Student: The target is an ArsR/SmtB family metalloregulator transcription factor from Mycolicibacter: MSRDEAERIAKLFKALADPTRVQLLGLLRGRPGGECGYDMTGPLGISQPSVSYHVKVLHEAGLVTRERRGSWVFYRICEERLAEIRRVAGLTSPGTTT

The starting antibody Fv, numbered sequentially along each chain, is: VH: EVQLQESGPSLVKPSQTLSLTCSVTGDFMSYNTWSWIRKFPGNKLEYMGYITYNDITSYHPSLKSRISITRDTSKNQHYLQLSSVTTEDTATYYCANWPLEYWGEGTLVTVSA VL: DIVLTQSPATLSVTPGDSVSLSCRASQSVDPMLHWYQQKSHESPRLLIKYANMLLSGIPSRFSGSGSGTDFTLSINSVETEDFGMYFCQQRQPEKHTFGGGTKLEIK

The two are predicted to dock like this:
């Protein structure tokens, strides 16, 4: 693994080093078509500014993508980056084997 | 596809606890938040609450003292308990994913003496 | 509490007619207003979320519009499979509510 790749991977793990962001990714994984940031306040039990902060951290690390629809922003998991984390950690998801 | 099916007693006596099970089959691993909804006689729908895969719950404020939603991932099941029922709790009960894209078939629960 | 008032309670139409169903909220829910269809002996089906976002697999004759407190579900050229109940719903974190429904029936 190159130094540049190691730095990029480390950024992904640093973005996951927070209980709220772990929970947030879990919610988005349950909604593969994406979800509005406002709708995540209820399931996470946190304020909208707190949701906005955490999705921003994930987005800057490349773990989520965003799409604007009118006045609303929708977030989805970046499956490529998540799969990259699984490979580095030696993990495979259930039903995904080589 | 995800399939949901409610099960439990169809008749409950006043003051008892209504207990229902939602069994989930199919491609359920893509969906991590599960809801309970009920429809009263006269077509009034009420969102009762949800549970996440991380055991975060949220309940309708009017039910908060009487409702419990739990899960057992080893059985792919989610449970509704509603205590101290009255005849006003007679309804068809549904489980669904959040945000309510897939619904179970519903089960009628009648509360009567 | 947020009250959703749907009108009319019953709408009798002939297949091919175009119709609009109203949902009014007691306070702004914009854009957290969603629409469901429930046919006889079936479970509810989500048609539209966030006022105007049509779900994949729902026929394009369905559309949603509105903002603030006033929302509309429109069906362009009603088909025989469209008859049934229609509910609006809002999902404010602490006040999830449904409207009373509109029955769409054959004239």
């Amino acid at each position: 693994m190159s130094r540049d790749e190691a730095e990029r991977i480390a950024k992904l793990f640093k973005a996951l080093a927070d209980p709220t962001r772990v929970q947030l990714l879990g919610l988005l994984r349950g909604r593969p078509g994406g979800e509005c940031g406002y709708d995540m306040t209820g399931p996470l039990g946190i304020s909208q500014p707190s949701v906005s902060y955490h999705v921003k951290v994930l987005h800057e690390a490349g773990l989520v993508t965003r799409e604007r629809r009118g006045s609303w922003v929708f977030y989805r998991i970046c499956e490529e980056r998540l799969a990259e984390i699984r490979r580095v950690a030696g993990l495979t998801s259930p039903g995904t084997t080589t | 596809e995800v399939q949901l099916q409610e099960s439990g007693p169809s008749l409950v006596k006043p003051s008892q606890t209504l207990s229902l099970t939602c069994s989930v089959t199919g491609d359920f691993m893509s969906y991590n938040t599960w809801s309970w909804i009920r429809k009263f006689p006269g077509n009034k729908l009420e969102y009762m609450g949800y549970i996440t895969y991380n055991d975060i719950t949220s309940y309708h404020p009017s039910l908060k003292s009487r409702i419990s939603i739990t899960r057992d991932t080893s059985k792919n099941q989610h449970y509704l308990q509603l205590s101290s029922v009255t005849t006003e709790d007679t309804a068809t009960y549904y489980c669904a994913n959040w945000p309510l894209e897939y619904w179970g078939e519903g089960t009628l629960v009648t509360v009567s003496a | 509490d947020i009250v959703l008032t749907q009108s009319p309670a019953t709408l009798s139409v002939t297949p091919g007619d175009s119709v609009s169903l109203s949902c009014r909220a007691s306070q702004s829910v914009d854009p957290m207003l969603h629409w469901y269809q429930q046919k006889s002996h079936e479970s509810p089906r989500l048609l539209i979320k966030y006022a105007n976002m049509l779900l994949s697999g729902i026929p394009s004759r369905f559309s949603g519009s509105g903002s603030g407190t006033d929302f509309t579900l429109s069906i362009n050229s009603v088909e025989t499979e469209d008859f049934g109940m229609y509910f609006c719903q809002q999902r404010q974190p602490e006040k999830h509510t449904f409207g009373g429904g509109t029955k769409l029936e054959i004239k």

Tutor: Every structure and binding outcome here is a computer prediction, not a measurement.

Student: What is the expected effect of light Y50->F on binding?

Tutor: Essentially none, so the start remains the best design so far. This CDR-L2 tyrosine hydrogen-bonds to target E35 and D39. Phenylalanine cannot, but the binder repositions, the ring meets target C36, Y38, D39 and W72, and light K49 forms a salt bridge with D39, perhaps compensating.

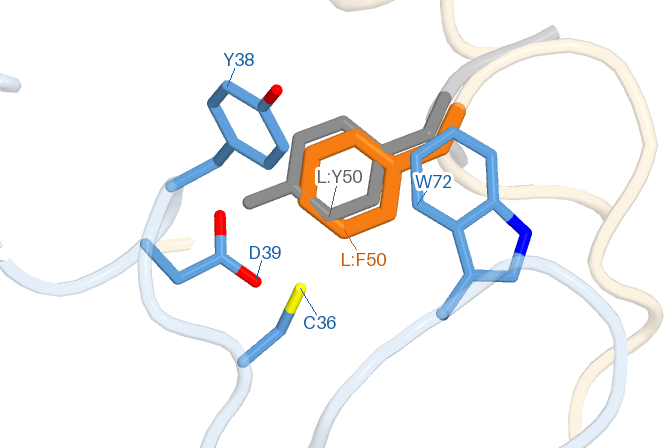
Light Y50->F near target C36, Y38, D39 and W72, with the old side chain gray, the new one orange and target residues blue. In every panel, a dashed line is a polar contact in that particular model; the text follows the consensus of the predictions, so the two can differ.

Student: Suppose heavy S30->Y were present. Would the antibody bind more poorly?

Tutor: No, it is predicted to bind about as well. Neither residue makes lasting contact from this CDR-H1 position, so serine stays.

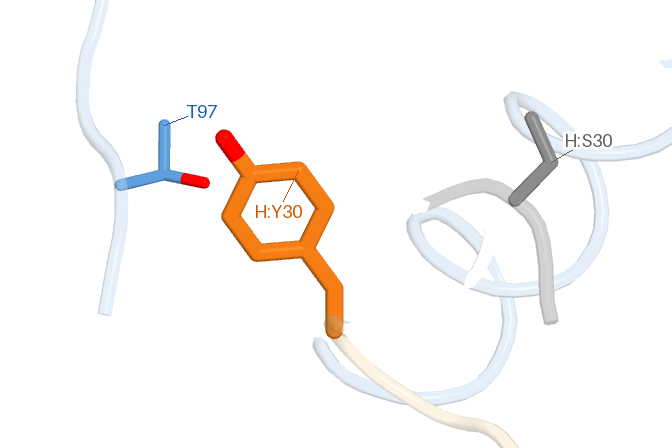
Heavy S30->Y, with target T97.

Student: How would heavy N32->G change engagement with the target?

Tutor: Predicted engagement is unchanged. This CDR-H1 asparagine has no stable contact to lose, and glycine adds none. Asparagine stays.

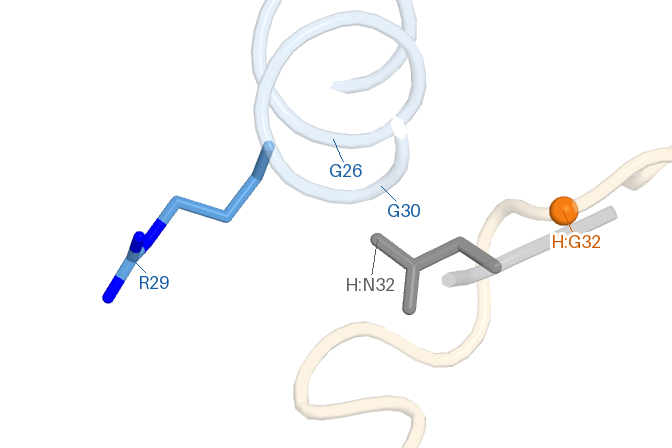
Heavy N32->G, with target G26, R29 and G30.

Student: What should heavy Y53->L do to binding?

Tutor: It is expected to enhance binding, giving the best design so far. The CDR-H2 tyrosine has no consistent partner, and leucine only grazes target Q23 and P43. But the binder settles differently, and heavy N54 now hydrogen-bonds to target Q23 and the L44 backbone. The smaller residue may let the loop fit more closely.

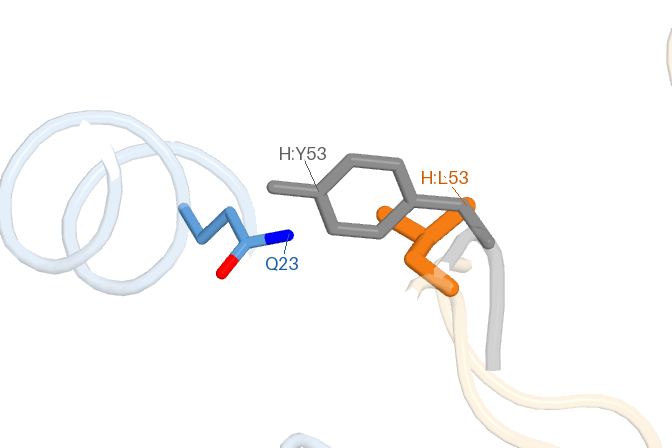
Heavy Y53->L, with target Q23.

Student: Would adding heavy I56->V make it a poorer binder?

Tutor: No, about as good in the prediction. Shortening this CDR-H2 residue loses its contact with target G45, and heavy Y50 loses a hydrogen bond to the target G42 backbone. Neither seems essential, but isoleucine stays.

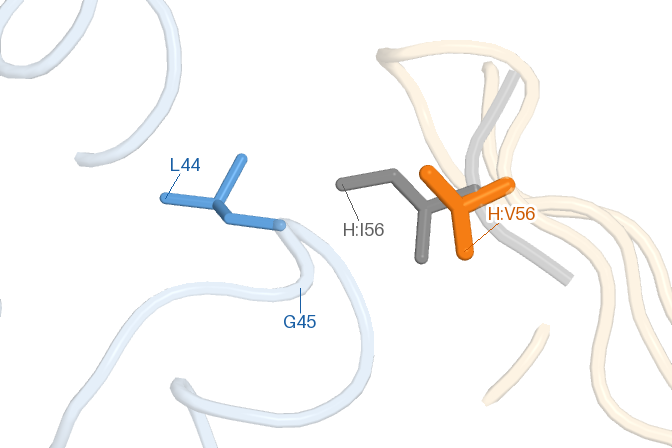
Heavy I56->V, with target L44 and G45.

Student: How would light M53->Y alter engagement?

Tutor: It leaves modelled engagement much the same. In CDR-L2, methionine lies against target G33, R69 and F74, while the stiffer tyrosine keeps only R69. The position appears tolerant, and methionine is retained.

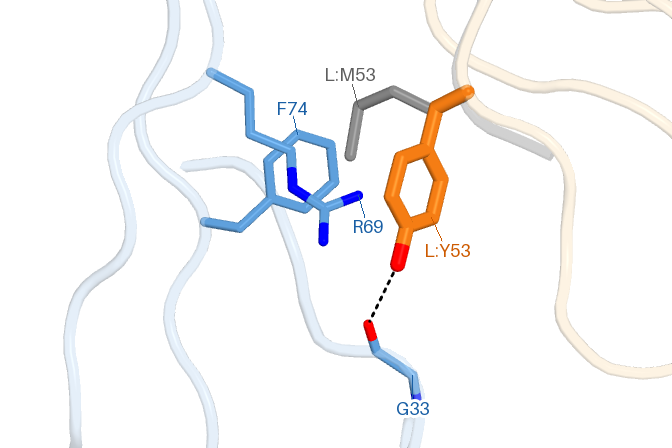
Light M53->Y, with target G33, R69 and F74.

Student: What is expected from light M32->E?

Tutor: No real effect on predicted binding, so it is set aside. The CDR-L1 methionine touches target C36, Y38 and D39, whereas glutamate holds on to nothing. The binder moves, and new heavy-chain hydrogen bonds to the target backbone at G42 and P43 may offset the loss.

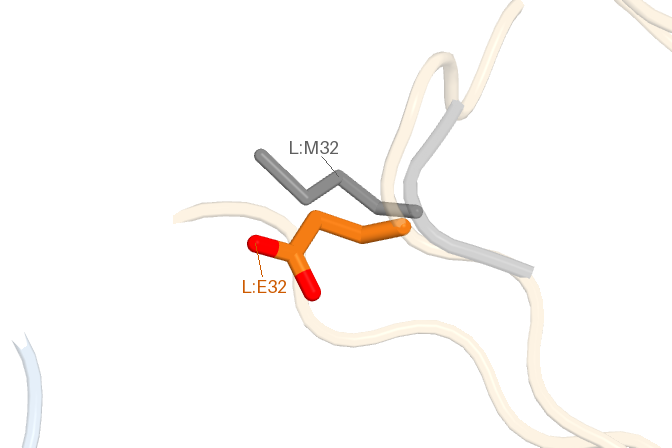
Light M32->E, with no target residue close enough to draw.

Student: Suppose light P31->T + light M32->A were present. Would binding suffer?

Tutor: No, it is predicted to improve, and this becomes the best design so far. Proline rests against target W72 and F74; threonine instead hydrogen-bonds to W72. Alanine gives up methionine's contacts and also meets W72. As the binder adjusts, heavy L53 gains a backbone-to-backbone hydrogen bond with target P43. Small CDR-L1 residues may accommodate the bulky tryptophan, though neither swap can be credited alone.

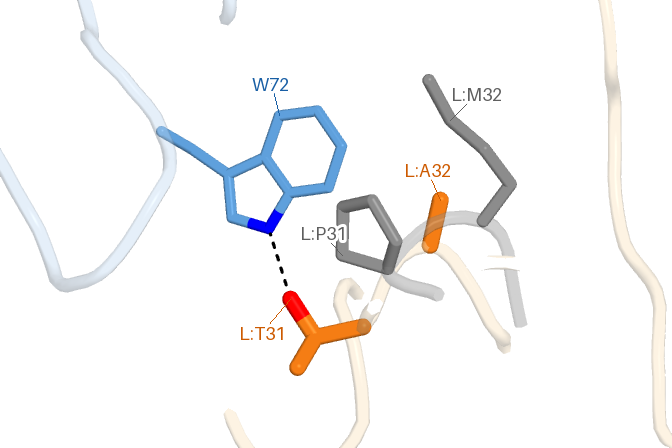
Light P31->T + light M32->A, with target W72.

Student: How would heavy W98->T + light T31->S change engagement?

Tutor: They greatly weaken predicted engagement and are dropped. The CDR-H3 tryptophan covers target D39, G42 and P43, while threonine merely brushes target R31. At light 31, serine loses the hydrogen bond to target W72. Removing the broad ring is a plausible cause, but this step cannot separate the swaps.

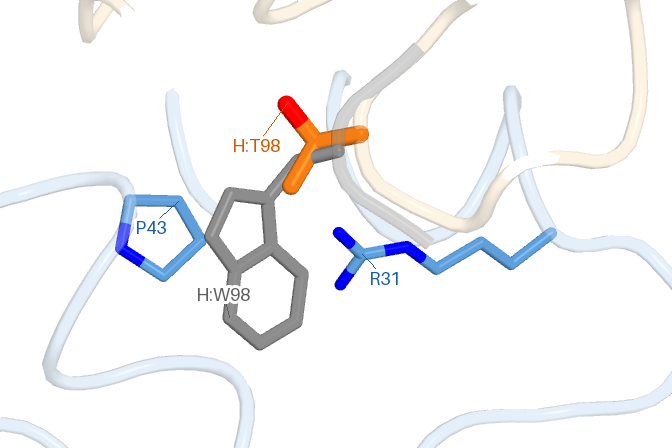
Heavy W98->T, with target R31 and P43.

Student: What effect should heavy L53->F have?

Tutor: It is expected to diminish binding sharply, so leucine stays. Leucine sits against target L44 and bonds through its backbone to P43. Phenylalanine trades those for contact with target Q23, and heavy N54 loses its bond to Q23. Since leucine also outperforms tyrosine, an aromatic ring probably fits poorly here.

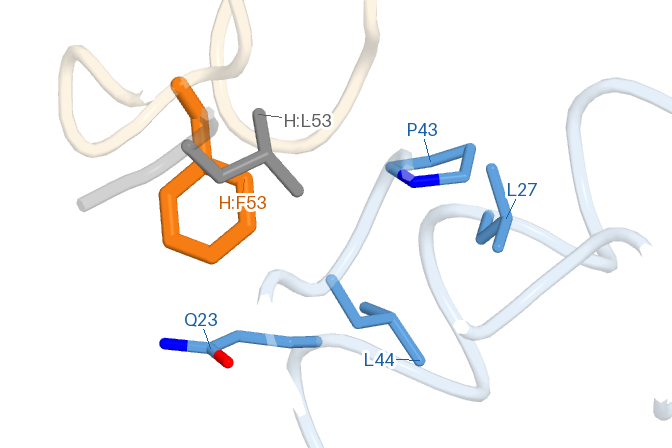
Heavy L53->F, with target Q23, L27, P43 and L44.

Student: With heavy E101->D, would it be a poorer binder?

Tutor: No, about equal by prediction. Either acid forms a salt bridge from CDR-H3 to target R31, suggesting that the exact length matters little. Glutamate is kept.

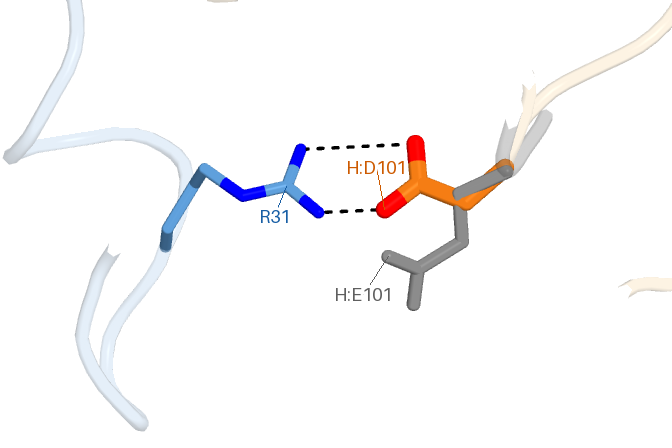
Heavy E101->D, with target R31.

Student: How would engagement respond to heavy N54->I?

Tutor: It weakens greatly in the prediction, so asparagine remains. Its amide hydrogen-bonds to target Q23 and the L44 backbone. Isoleucine touches Q23, but its hydrocarbon side chain cannot make those bonds. The binder shifts, and heavy F28 leaves target R29 and G30. The amide likely anchors CDR-H2.

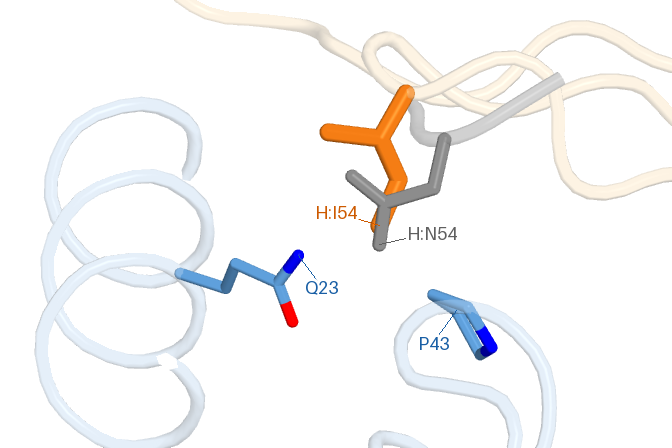
Heavy N54->I, with target Q23 and P43.

Student: What is the expected effect of heavy F28->L + light R91->Y?

Tutor: Diminished binding is expected, and neither is kept. In CDR-H1, leucine retains phenylalanine's contact with target G30 but loses R29. In CDR-L3, arginine has a salt bridge to target D39 and a backbone hydrogen bond to Y38. Tyrosine touches Y38 and hydrogen-bonds to D39, but lacks the charge. Light K49 gains a bridge to D39, apparently without making up the difference. Either swap could be responsible.

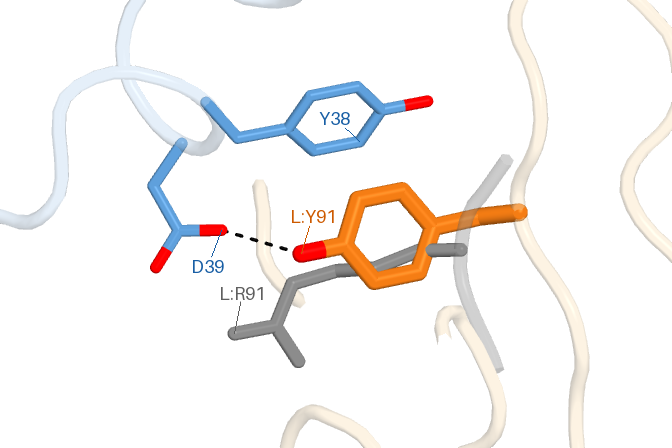
Light R91->Y, with target Y38 and D39.

Student: Suppose light Y50->T were present. Would it bind less well?

Tutor: Yes, far less well according to the prediction, so tyrosine stays. Here the ring spans target C36, W72 and F74, and its hydroxyl bonds to D39. Threonine keeps only W72, hydrogen-bonding to it while light T31 loses its own bond there. Phenylalanine is tolerated in the starting design, so the ring probably matters more than the hydroxyl.

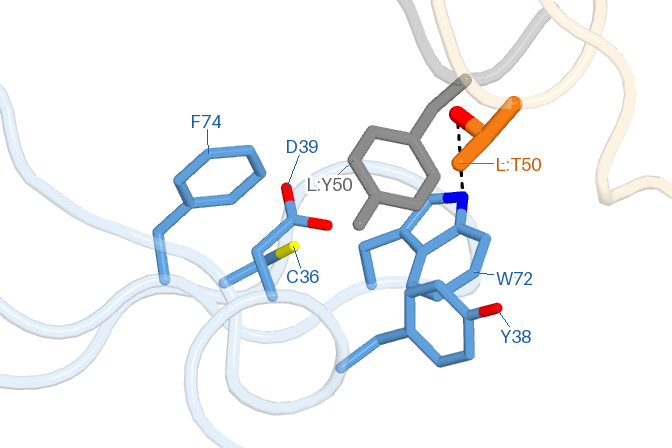
Light Y50->T, with target C36, Y38, D39, W72 and F74.

Student: What would light A32->F do to engagement?

Tutor: It weakens computed engagement, and alanine is retained. Alanine touches only target W72, while phenylalanine also reaches C36 and F74. However, light Y50 loses C36 and W72, and light T31 loses its hydrogen bond. The new ring seems to displace useful neighbors.

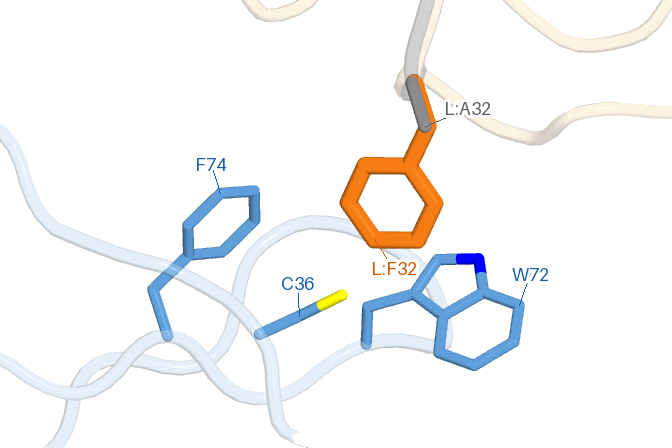
Light A32->F, with target C36, W72 and F74.

Student: What effect is expected of heavy P99->N?

Tutor: Enhanced binding is expected, making this the best design so far. The CDR-H3 proline only skims target R31, E35 and D39. Asparagine hydrogen-bonds to E35, and a donor plausibly suits this charged patch better than proline, which has none.

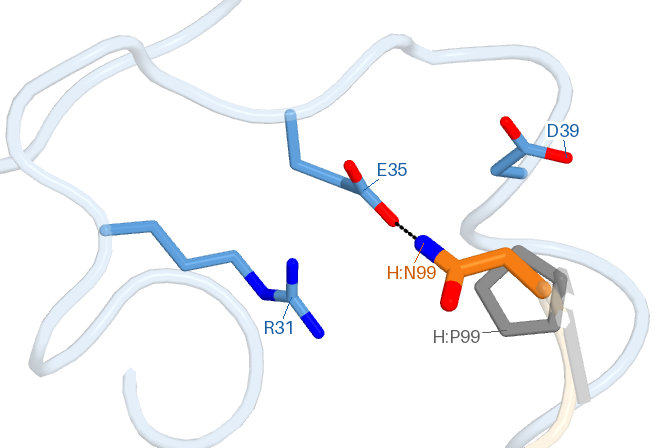
Heavy P99->N, with target R31, E35 and D39.

Student: Would light E94->K make it a poorer binder?

Tutor: No, a better one in the prediction, and the swap is kept. The CDR-L3 glutamate hydrogen-bonds to target T41. Lysine lies along T41, hydrogen-bonds to the I46 backbone and bonds through its own backbone to Y38. Heavy N99 also gains contact with target D39. Lysine's long reach and ability to donate to a backbone carbonyl may explain the gain.

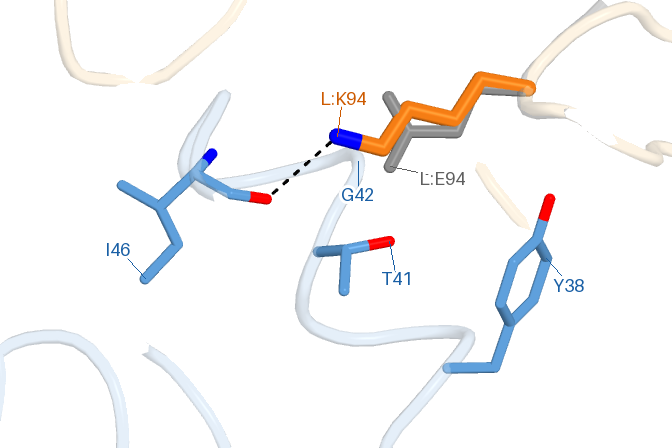
Light E94->K, with target Y38, T41, G42 and I46.

Student: Which design is best overall?

Tutor: The one carrying heavy Y53->L + heavy P99->N + light P31->T + light M32->A + light E94->K. It is predicted to bind far better than the start, with a confidently modelled interface: VH: EVQLQESGPSLVKPSQTLSLTCSVTGDFMSYNTWSWIRKFPGNKLEYMGYITLNDITSYHPSLKSRISITRDTSKNQHYLQLSSVTTEDTATYYCANWNLEYWGEGTLVTVSA VL: DIVLTQSPATLSVTPGDSVSLSCRASQSVDTALHWYQQKSHESPRLLIKYANMLLSGIPSRFSGSGSGTDFTLSINSVETEDFGMYFCQQRQPKKHTFGGGTKLEIK

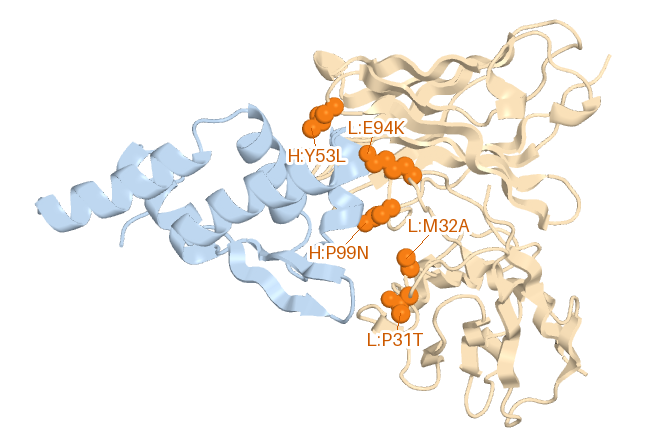
The final complex, with the target pale blue, the binder pale orange and side chains that differ from the start as orange spheres.

Student: So what does this target want from a binder?

Tutor: The predictions favor covering its Y38 to L44 stretch and the neighboring W72 and F74. On the heavy chain, that means leucine at 53 against target L44, with an amide at 54 bonding to Q23 and the L44 backbone. Heavy W98 supplies a broad ring over target G42 and P43, though it is only changed as part of a pair. Asparagine at heavy 99 suits target E35, and either acid at heavy 101 suits target R31.

On the light chain, they favor an aromatic ring at 50 across target C36, W72 and F74, with threonine at 31 and alanine at 32 beside W72. Lysine at 94 reaches the target backbone, and arginine at 91 pairs with target D39, although its separate contribution is uncertain.

They argue against aromatic bulk at heavy 53 or light 32, a hydrophobic replacement for heavy N54, and shrinking light Y50 to threonine. Extra contact is unlikely to help when it dislodges neighbors that already fit.